# Edits to a minibinder against YjhB

The target was the ADP-ribose pyrophosphatase YjhB (NUDIX family).

Target sequence: MGPAPQHHFGVYARIRDADRILLIHKTRGPYTGLLDLPGGSPEPGESWSDTLERELQEELGLHLATVGHFKPFALHVRTTSTGAPINFHHRGVFLDLPRPPTAPSTLVSPDTAGWQWFDTSTDDKTHLSPVVQAVLAL

Starting binder: SVIVRLKIIFLDFETGKRTPLELTFKVKENTREDLDRIWDSVERIFMDPSDEDSAVVFDIEEVEEE

The predicted pose of the binder on its target:
Amino acid sequence: MGPAPQHHFGVYARIRDADRILLIHKTRGPYTGLLDLPGGSPEPGESWSDTLERELQEELGLHLATVGHFKPFALHVRTTSTGAPINFHHRGVFLDLPRPPTAPSTLVSPDTAGWQWFDTSTDDKTHLSPVVQAVLAL
Amino acid sequence: SVIVRLKIIFLDFETGKRTPLELTFKVKENTREDLDRIWDSVERIFMDPSDEDSAVVFDIEEVEEE
């Protein structure tokens, strides 16, 4: 008997500085221990831009214009980052954003243990979330 | 109604294979309901028969009719 389907939707930012993207360290959920895009799920009444503005402030202390061309993705993940079986259907949208004018803050939250710049040309990709892997294909 | 270009990349995480596809078709007004139908269709066609982890990333642009 396989696990029951789980569905998730999130709004994410791909914040770029040359060949680097800004990633967060996940501490909860099926991607625990992986590097993931900053973002999260809409609260009632939020547009995608509202969601992303709130999430970037909460996770990174950043205030960026989050209006633009959101690109959709869909993932089907059958194994969590810790090796447990799952039936995870993850939809989302992401927005490309430029390098922020200020450095991200070091905020502690239940869902993230910090942030780093990730160099897509040279850094080790073995710990990227499925979200990052999908987004980098585009 | 508008014409949209749908660019799709199917990613097979086990093999690393990338399969690009591009479609052009009409939608009413590119509403959330239209997007949801596109999402459902893309998943049904490209992901449901797979027994491996997979991803689809796609881009939807309005385009001018020729």

All structures were computed, and every effect on binding is a prediction drawn from them rather than a measurement.

## 1. E43P

The binder edit E43P decreased predicted affinity. Glu43, in the binder's helix, had touched target Ala74 and formed a salt bridge with target Arg91. The variant could not be placed reliably, possibly because proline removed that charge pairing.

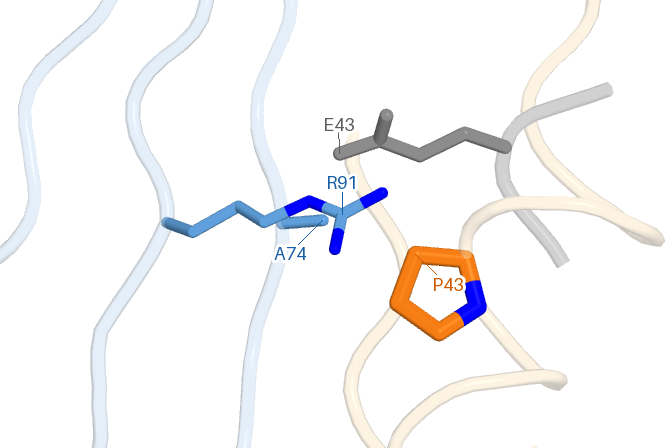
E43P beside target Ala74 and Arg91, with the old side chain gray, the new one orange and target residues blue. Here and below, any dashes link polar atoms that lie close in one sampled model; the text counts only contacts that most of the models share.

## 2. L11K, R32I and E43V

Together, L11K, R32I and E43V sharply decreased predicted affinity. Binder Leu11 had grazed the target helix around Ala134, Arg32 had rested against target Trp48, and Glu43 had paired with target Arg91. No dependable complex emerged, and no single edit could be blamed.

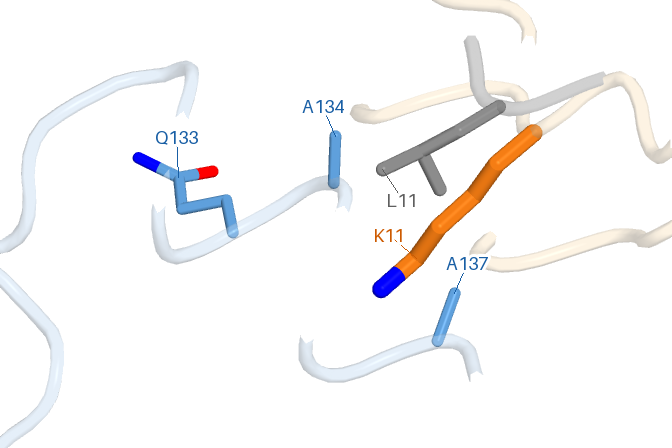
L11K with target Gln133, Ala134 and Ala137.

## 3. F13M, D53E and A55E

Predicted affinity fell steeply with F13M, D53E and A55E. In the binder's loops, Phe13 had covered target Pro130 and Gln133, while Asp53 had hydrogen-bonded to the target's Arg78 backbone. The new arrangement was uncertain, but a charge replacing Ala55 may have suited nearby target Leu75 and Ala134 poorly.

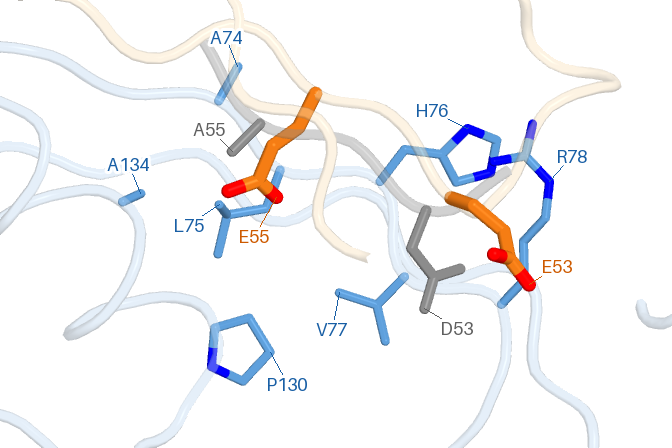
A55E and D53E, overlaid on the earlier pose, near target Leu75, Arg78 and Ala134.

## 4. W39E

W39E lowered predicted affinity. From the binder's helix, Trp39 had contacted target Phe9, Pro72, Arg91, Gly92 and Val93 and hydrogen-bonded to the Phe73 backbone. Glutamate gave no reliable placement and was probably too small and polar for this largely hydrophobic patch.

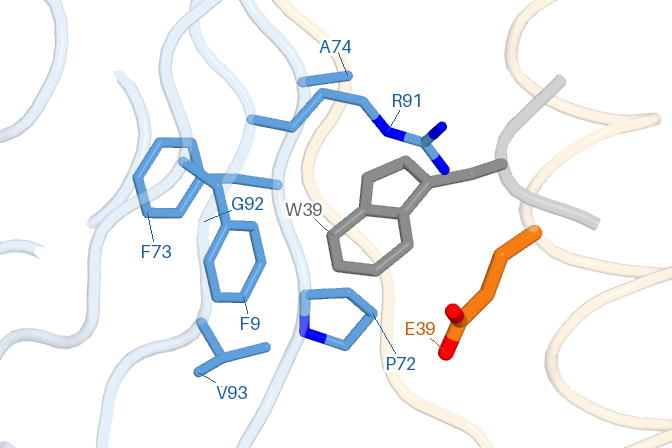
W39E among target Phe9, Pro72, Phe73, Arg91 and Val93.

## 5. E43A

With E43A, predicted affinity decreased. The binding geometry was left unresolved. Because alanine suits helices well, losing the salt bridge to target Arg91 was a likelier common explanation for E43A and E43P than helix disruption.

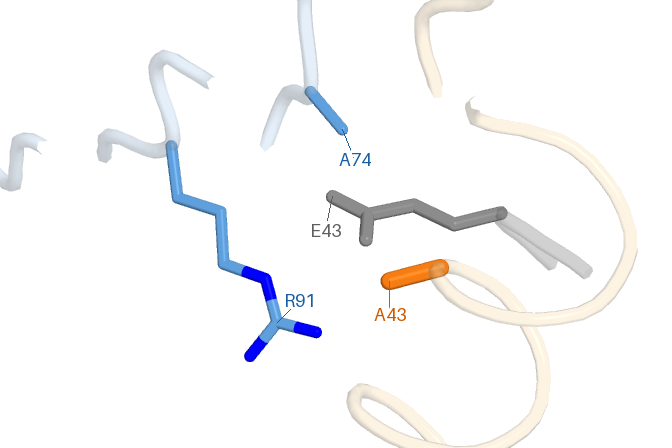
E43A, overlaid on the earlier pose, with target Ala74 and Arg91.

## 6. D51P

D51P increased predicted affinity, and this design replaced the starting binder as the current lead. Loop residue Asp51 had only brushed target Arg78, and Pro51 made no persistent contact. Binder Leu35 also lost contact with target Trp48. The contacts did not explain the gain, although proline may have stiffened the loop.

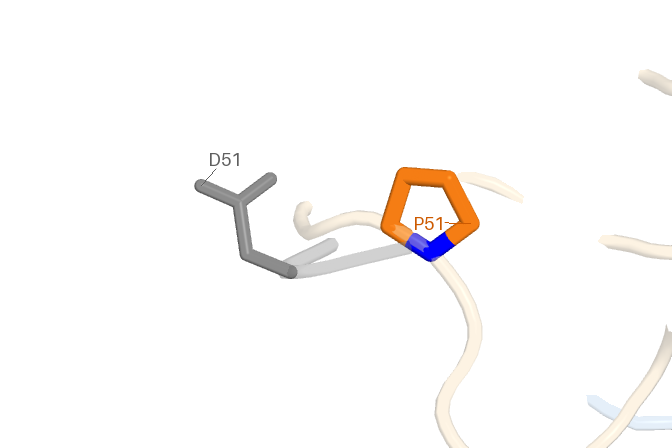
D51P, with the old binder overlaid on the new pose.

## 7. V57P

A large decrease in predicted affinity followed V57P. Val57, on the binder's third strand, had lain against target Phe73, Phe94 and Leu138. Proline can alter both packing and strand geometry, but without a trustworthy model of the complex the cause remained open.

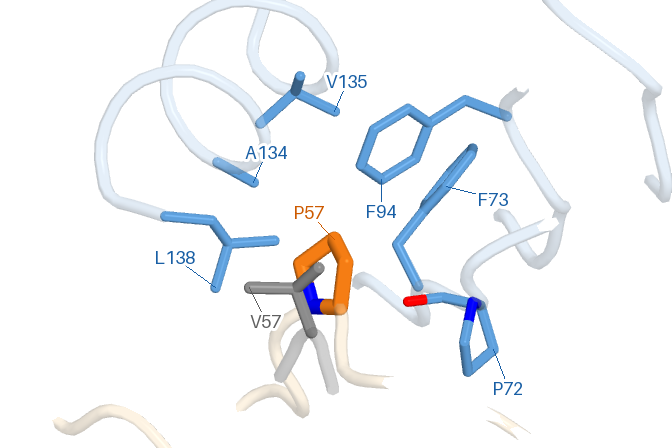
V57P with target Phe73, Phe94 and Leu138.

## 8. F13V and R18F

Combining F13V and R18F greatly decreased predicted affinity. Binder Phe13 had spanned target Leu75, Pro130 and Gln133, whereas valine scarcely reached Gln133. On the binder's second strand, Phe18 still touched target Ala137 but lacked arginine's hydrogen bond to its backbone. Either loss could have mattered.

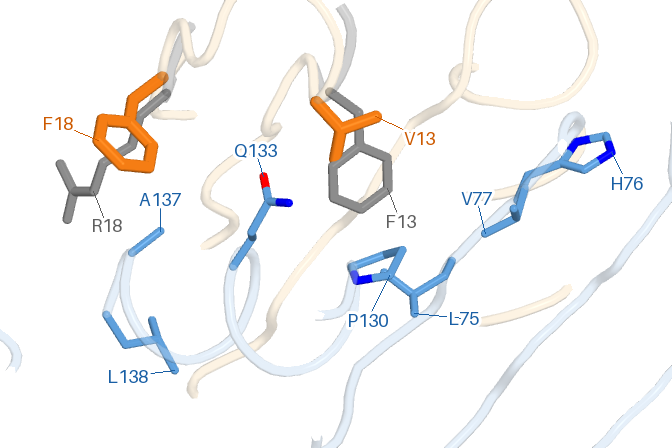
F13V and R18F with target Leu75, Pro130, Gln133 and Ala137.

## 9. I9V, F13K and V57T

The design carrying I9V, F13K and V57T had much lower predicted affinity. Binder Ile9 had contacted target Ala137 and Leu138, adding to the nonpolar contacts of Phe13 and Val57. No convincing complex was obtained, perhaps because the edits jointly made this face less hydrophobic.

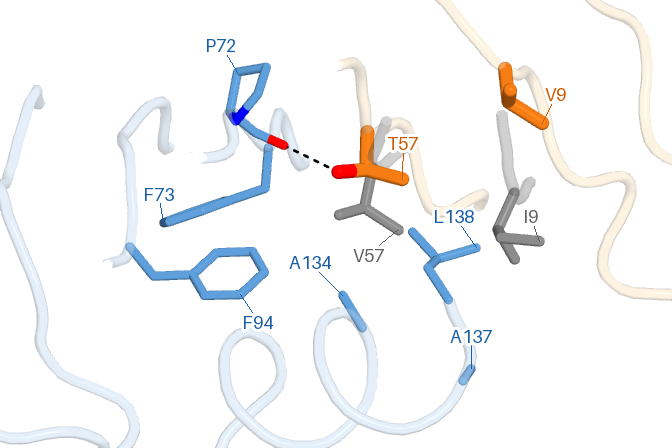
V57T and I9V near target Phe73, Ala137 and Leu138.

## 10. V56Y

Predicted affinity decreased sharply with V56Y. Binder Val56 had shared a backbone hydrogen bond with target Ala74, part of the strand pairing between the proteins. Tyrosine leaned against Ala74 without that bond, suggesting that its bulk disturbed the pairing.

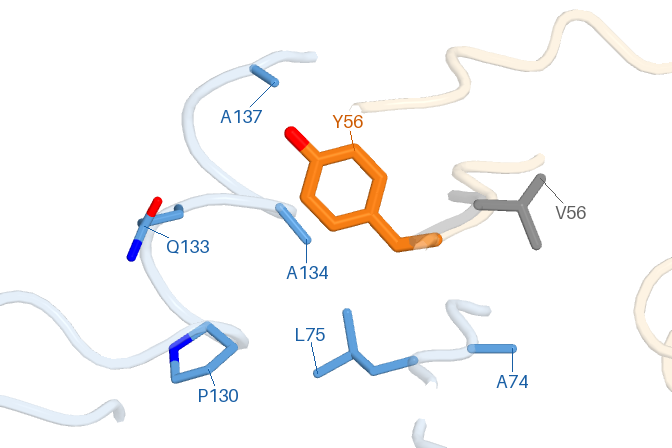
V56Y with target Ala74 and Leu75.

## 11. I9M and A55K

I9M and A55K together brought a large decrease in predicted affinity. On the binder's first strand, Met9 lost isoleucine's contacts with target Ala137 and Leu138. Lys55 reached target Leu75 but placed a charge in nonpolar surroundings. Either change could have been costly.

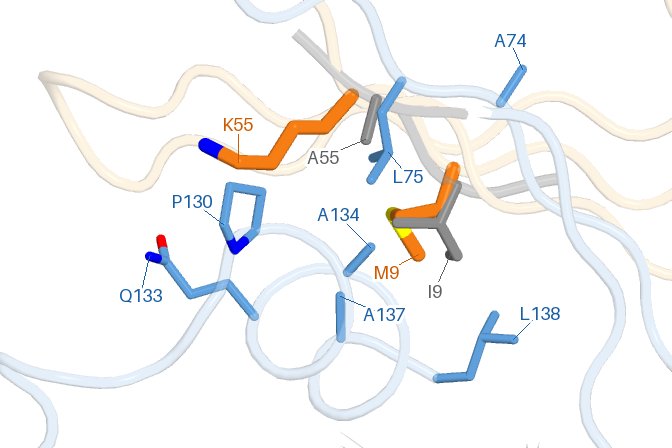
A55K and I9M with target Leu75, Ala137 and Leu138.

## 12. D59A

D59A decreased predicted affinity. Asp59, on the binder's third strand, had hydrogen-bonded to target His69 and contacted Lys71. Alanine kept neither interaction, which probably loosened this end of the strand.

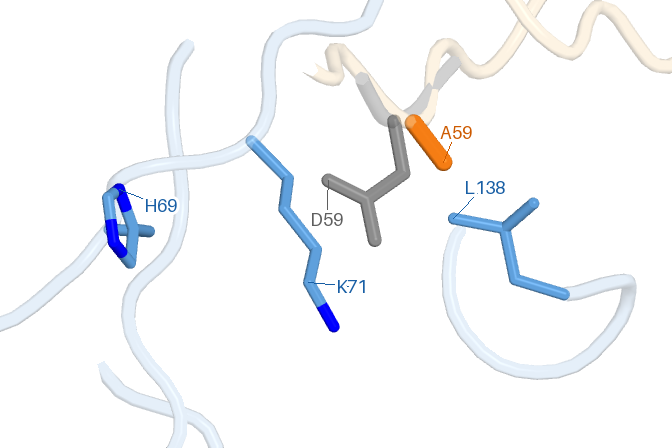
D59A with target His69, Lys71 and Leu138.

## 13. S50I

Predicted affinity increased with S50I, which joined D51P in the current lead. Loop residue Ser50 had made no lasting contact. Isoleucine settled against target Ala74, Leu75 and His76, and its backbone hydrogen-bonded to His76. Binder Glu52 also gained a salt bridge to target Arg78, so the nonpolar side chain may have drawn the loop closer.

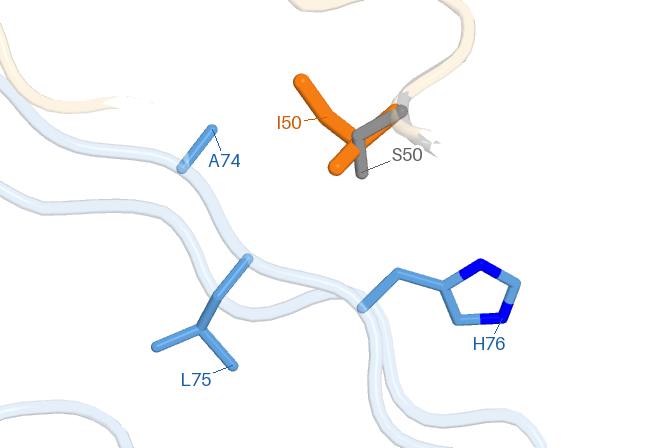
S50I with target Ala74, Leu75 and His76.

## 14. L6V and V57P

The pair L6V and V57P increased predicted affinity, and both were kept. Binder position 6 had no stable target contact before or after. Pro57 retained valine's contacts with target Phe73 and Leu138 and exchanged Phe94 for Ala134, while binder Trp39 gained target Trp48 and Val93. The contrast with design 7 suggested that proline's effect depended on L6V, S50I or both.

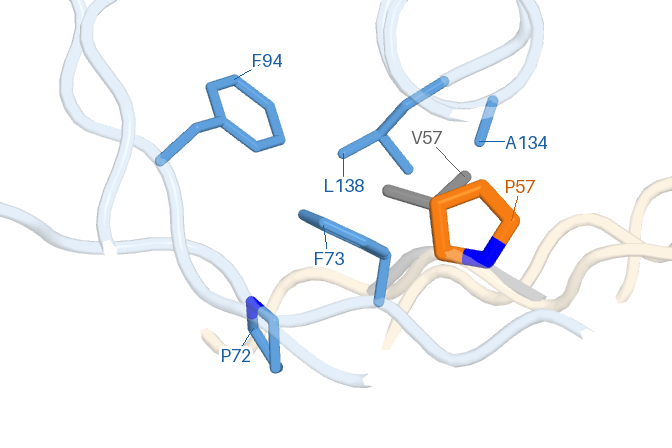
V57P with target Phe73, Phe94, Ala134 and Leu138.

## 15. I50E

I50E strongly decreased predicted affinity. Binder Ile50 had lain across target Ala74, Leu75 and His76, and the variant could not be positioned with confidence. A carboxylate was presumably a poor match for this mostly nonpolar stretch.

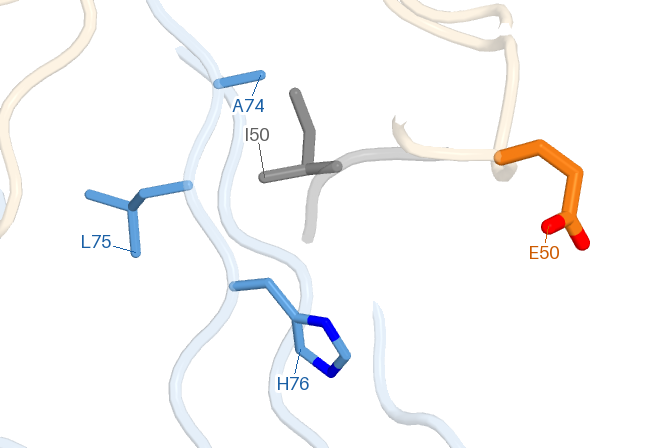
I50E, overlaid on the earlier pose, with target Ala74, Leu75 and His76.

## 16. M47L, E52G and D53N

With M47L, E52G and D53N, predicted affinity increased, and all three entered the current lead. In the binder's helix, Met47 had touched target Phe73 and Ala74, whereas leucine covered Ala74, Leu75 and His76. Gly52 gave up the salt bridge to target Arg78. Asn53 kept a hydrogen bond to the target backbone at Arg78, lost one at His76 and added one at Thr79. The edits' contributions could not be separated.

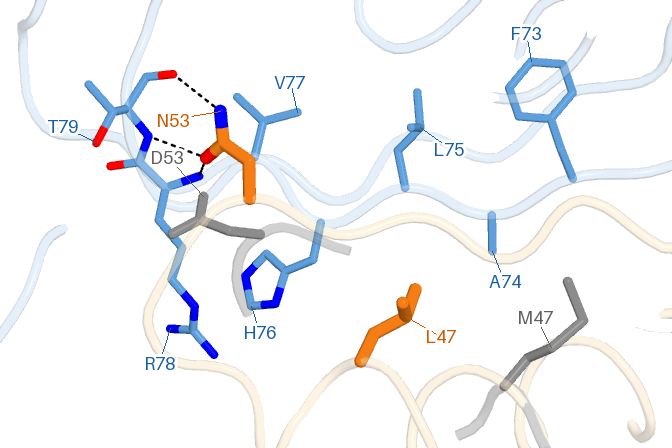
D53N and M47L along target Phe73 to Thr79.

## 17. L11I and F13S

Predicted affinity dropped steeply after L11I and F13S. Binder Leu11 had contacted target Ala134 and Ala137, and Phe13 had covered target Pro130 and Gln133. Neither replacement maintained contact, which probably weakened the hold on this target helix.

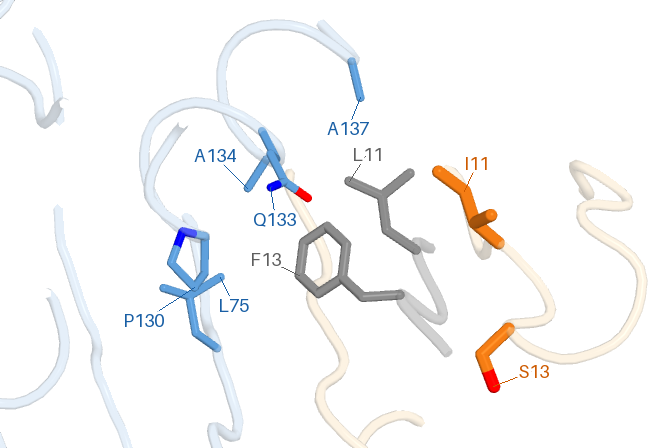
L11I and F13S with target Pro130, Gln133, Ala134 and Ala137.

## 18. D40E

D40E left predicted affinity essentially unchanged and was not kept. In the binder's helix, Asp40 had formed a salt bridge with target Arg91, which the longer glutamate only skimmed. Binder Asp36 paired with Arg91 instead, possibly compensating.

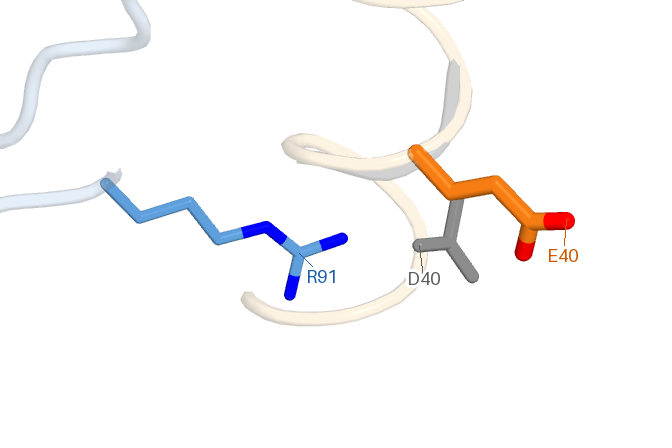
D40E with target Arg91.

## Final design and target preferences

Design 16 was the best overall: SVIVRVKIIFLDFETGKRTPLELTFKVKENTREDLDRIWDSVERIFLDPIPGNSAVPFDIEEVEEE

It carried L6V, M47L, S50I, D51P, E52G, D53N and V57P, with a confidently modelled interface and much higher predicted affinity than the start.

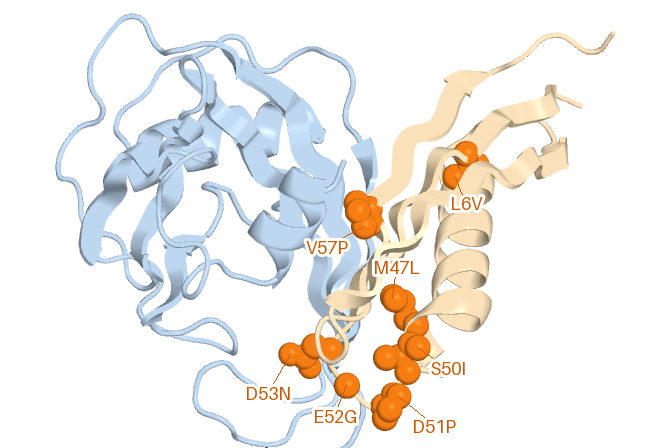
The final complex, with the target pale blue, the binder pale orange and side chains that differ from the start as orange spheres.

The predictions favor a binder strand whose positions 54, 56 and 58 pair through the backbone with target His76, Ala74 and Pro72. Around it, they favor hydrophobic binder side chains: Trp39 against target Phe9 and Val93, Leu47 over target Leu75, and Ile9, Leu11 and Phe13 along the target helix from Pro130 to Ala137. Every design that replaced Phe13 fared much worse, though each also carried other edits.

The preferred polar contacts are binder Glu43, with a neighboring acid, at target Arg91, and binder Asp59 at target His69. In the binder loop facing target Arg78, the predictions favor Ile50 and Pro51, although both ultimately engaged the target through backbone hydrogen bonds.

The models argue against removing the acids at binder positions 43 and 59, placing glutamate at 39 or 50, putting tyrosine at 56 and, less certainly, adding charge at 55. Proline at 57 appears acceptable only in a suitable sequence context.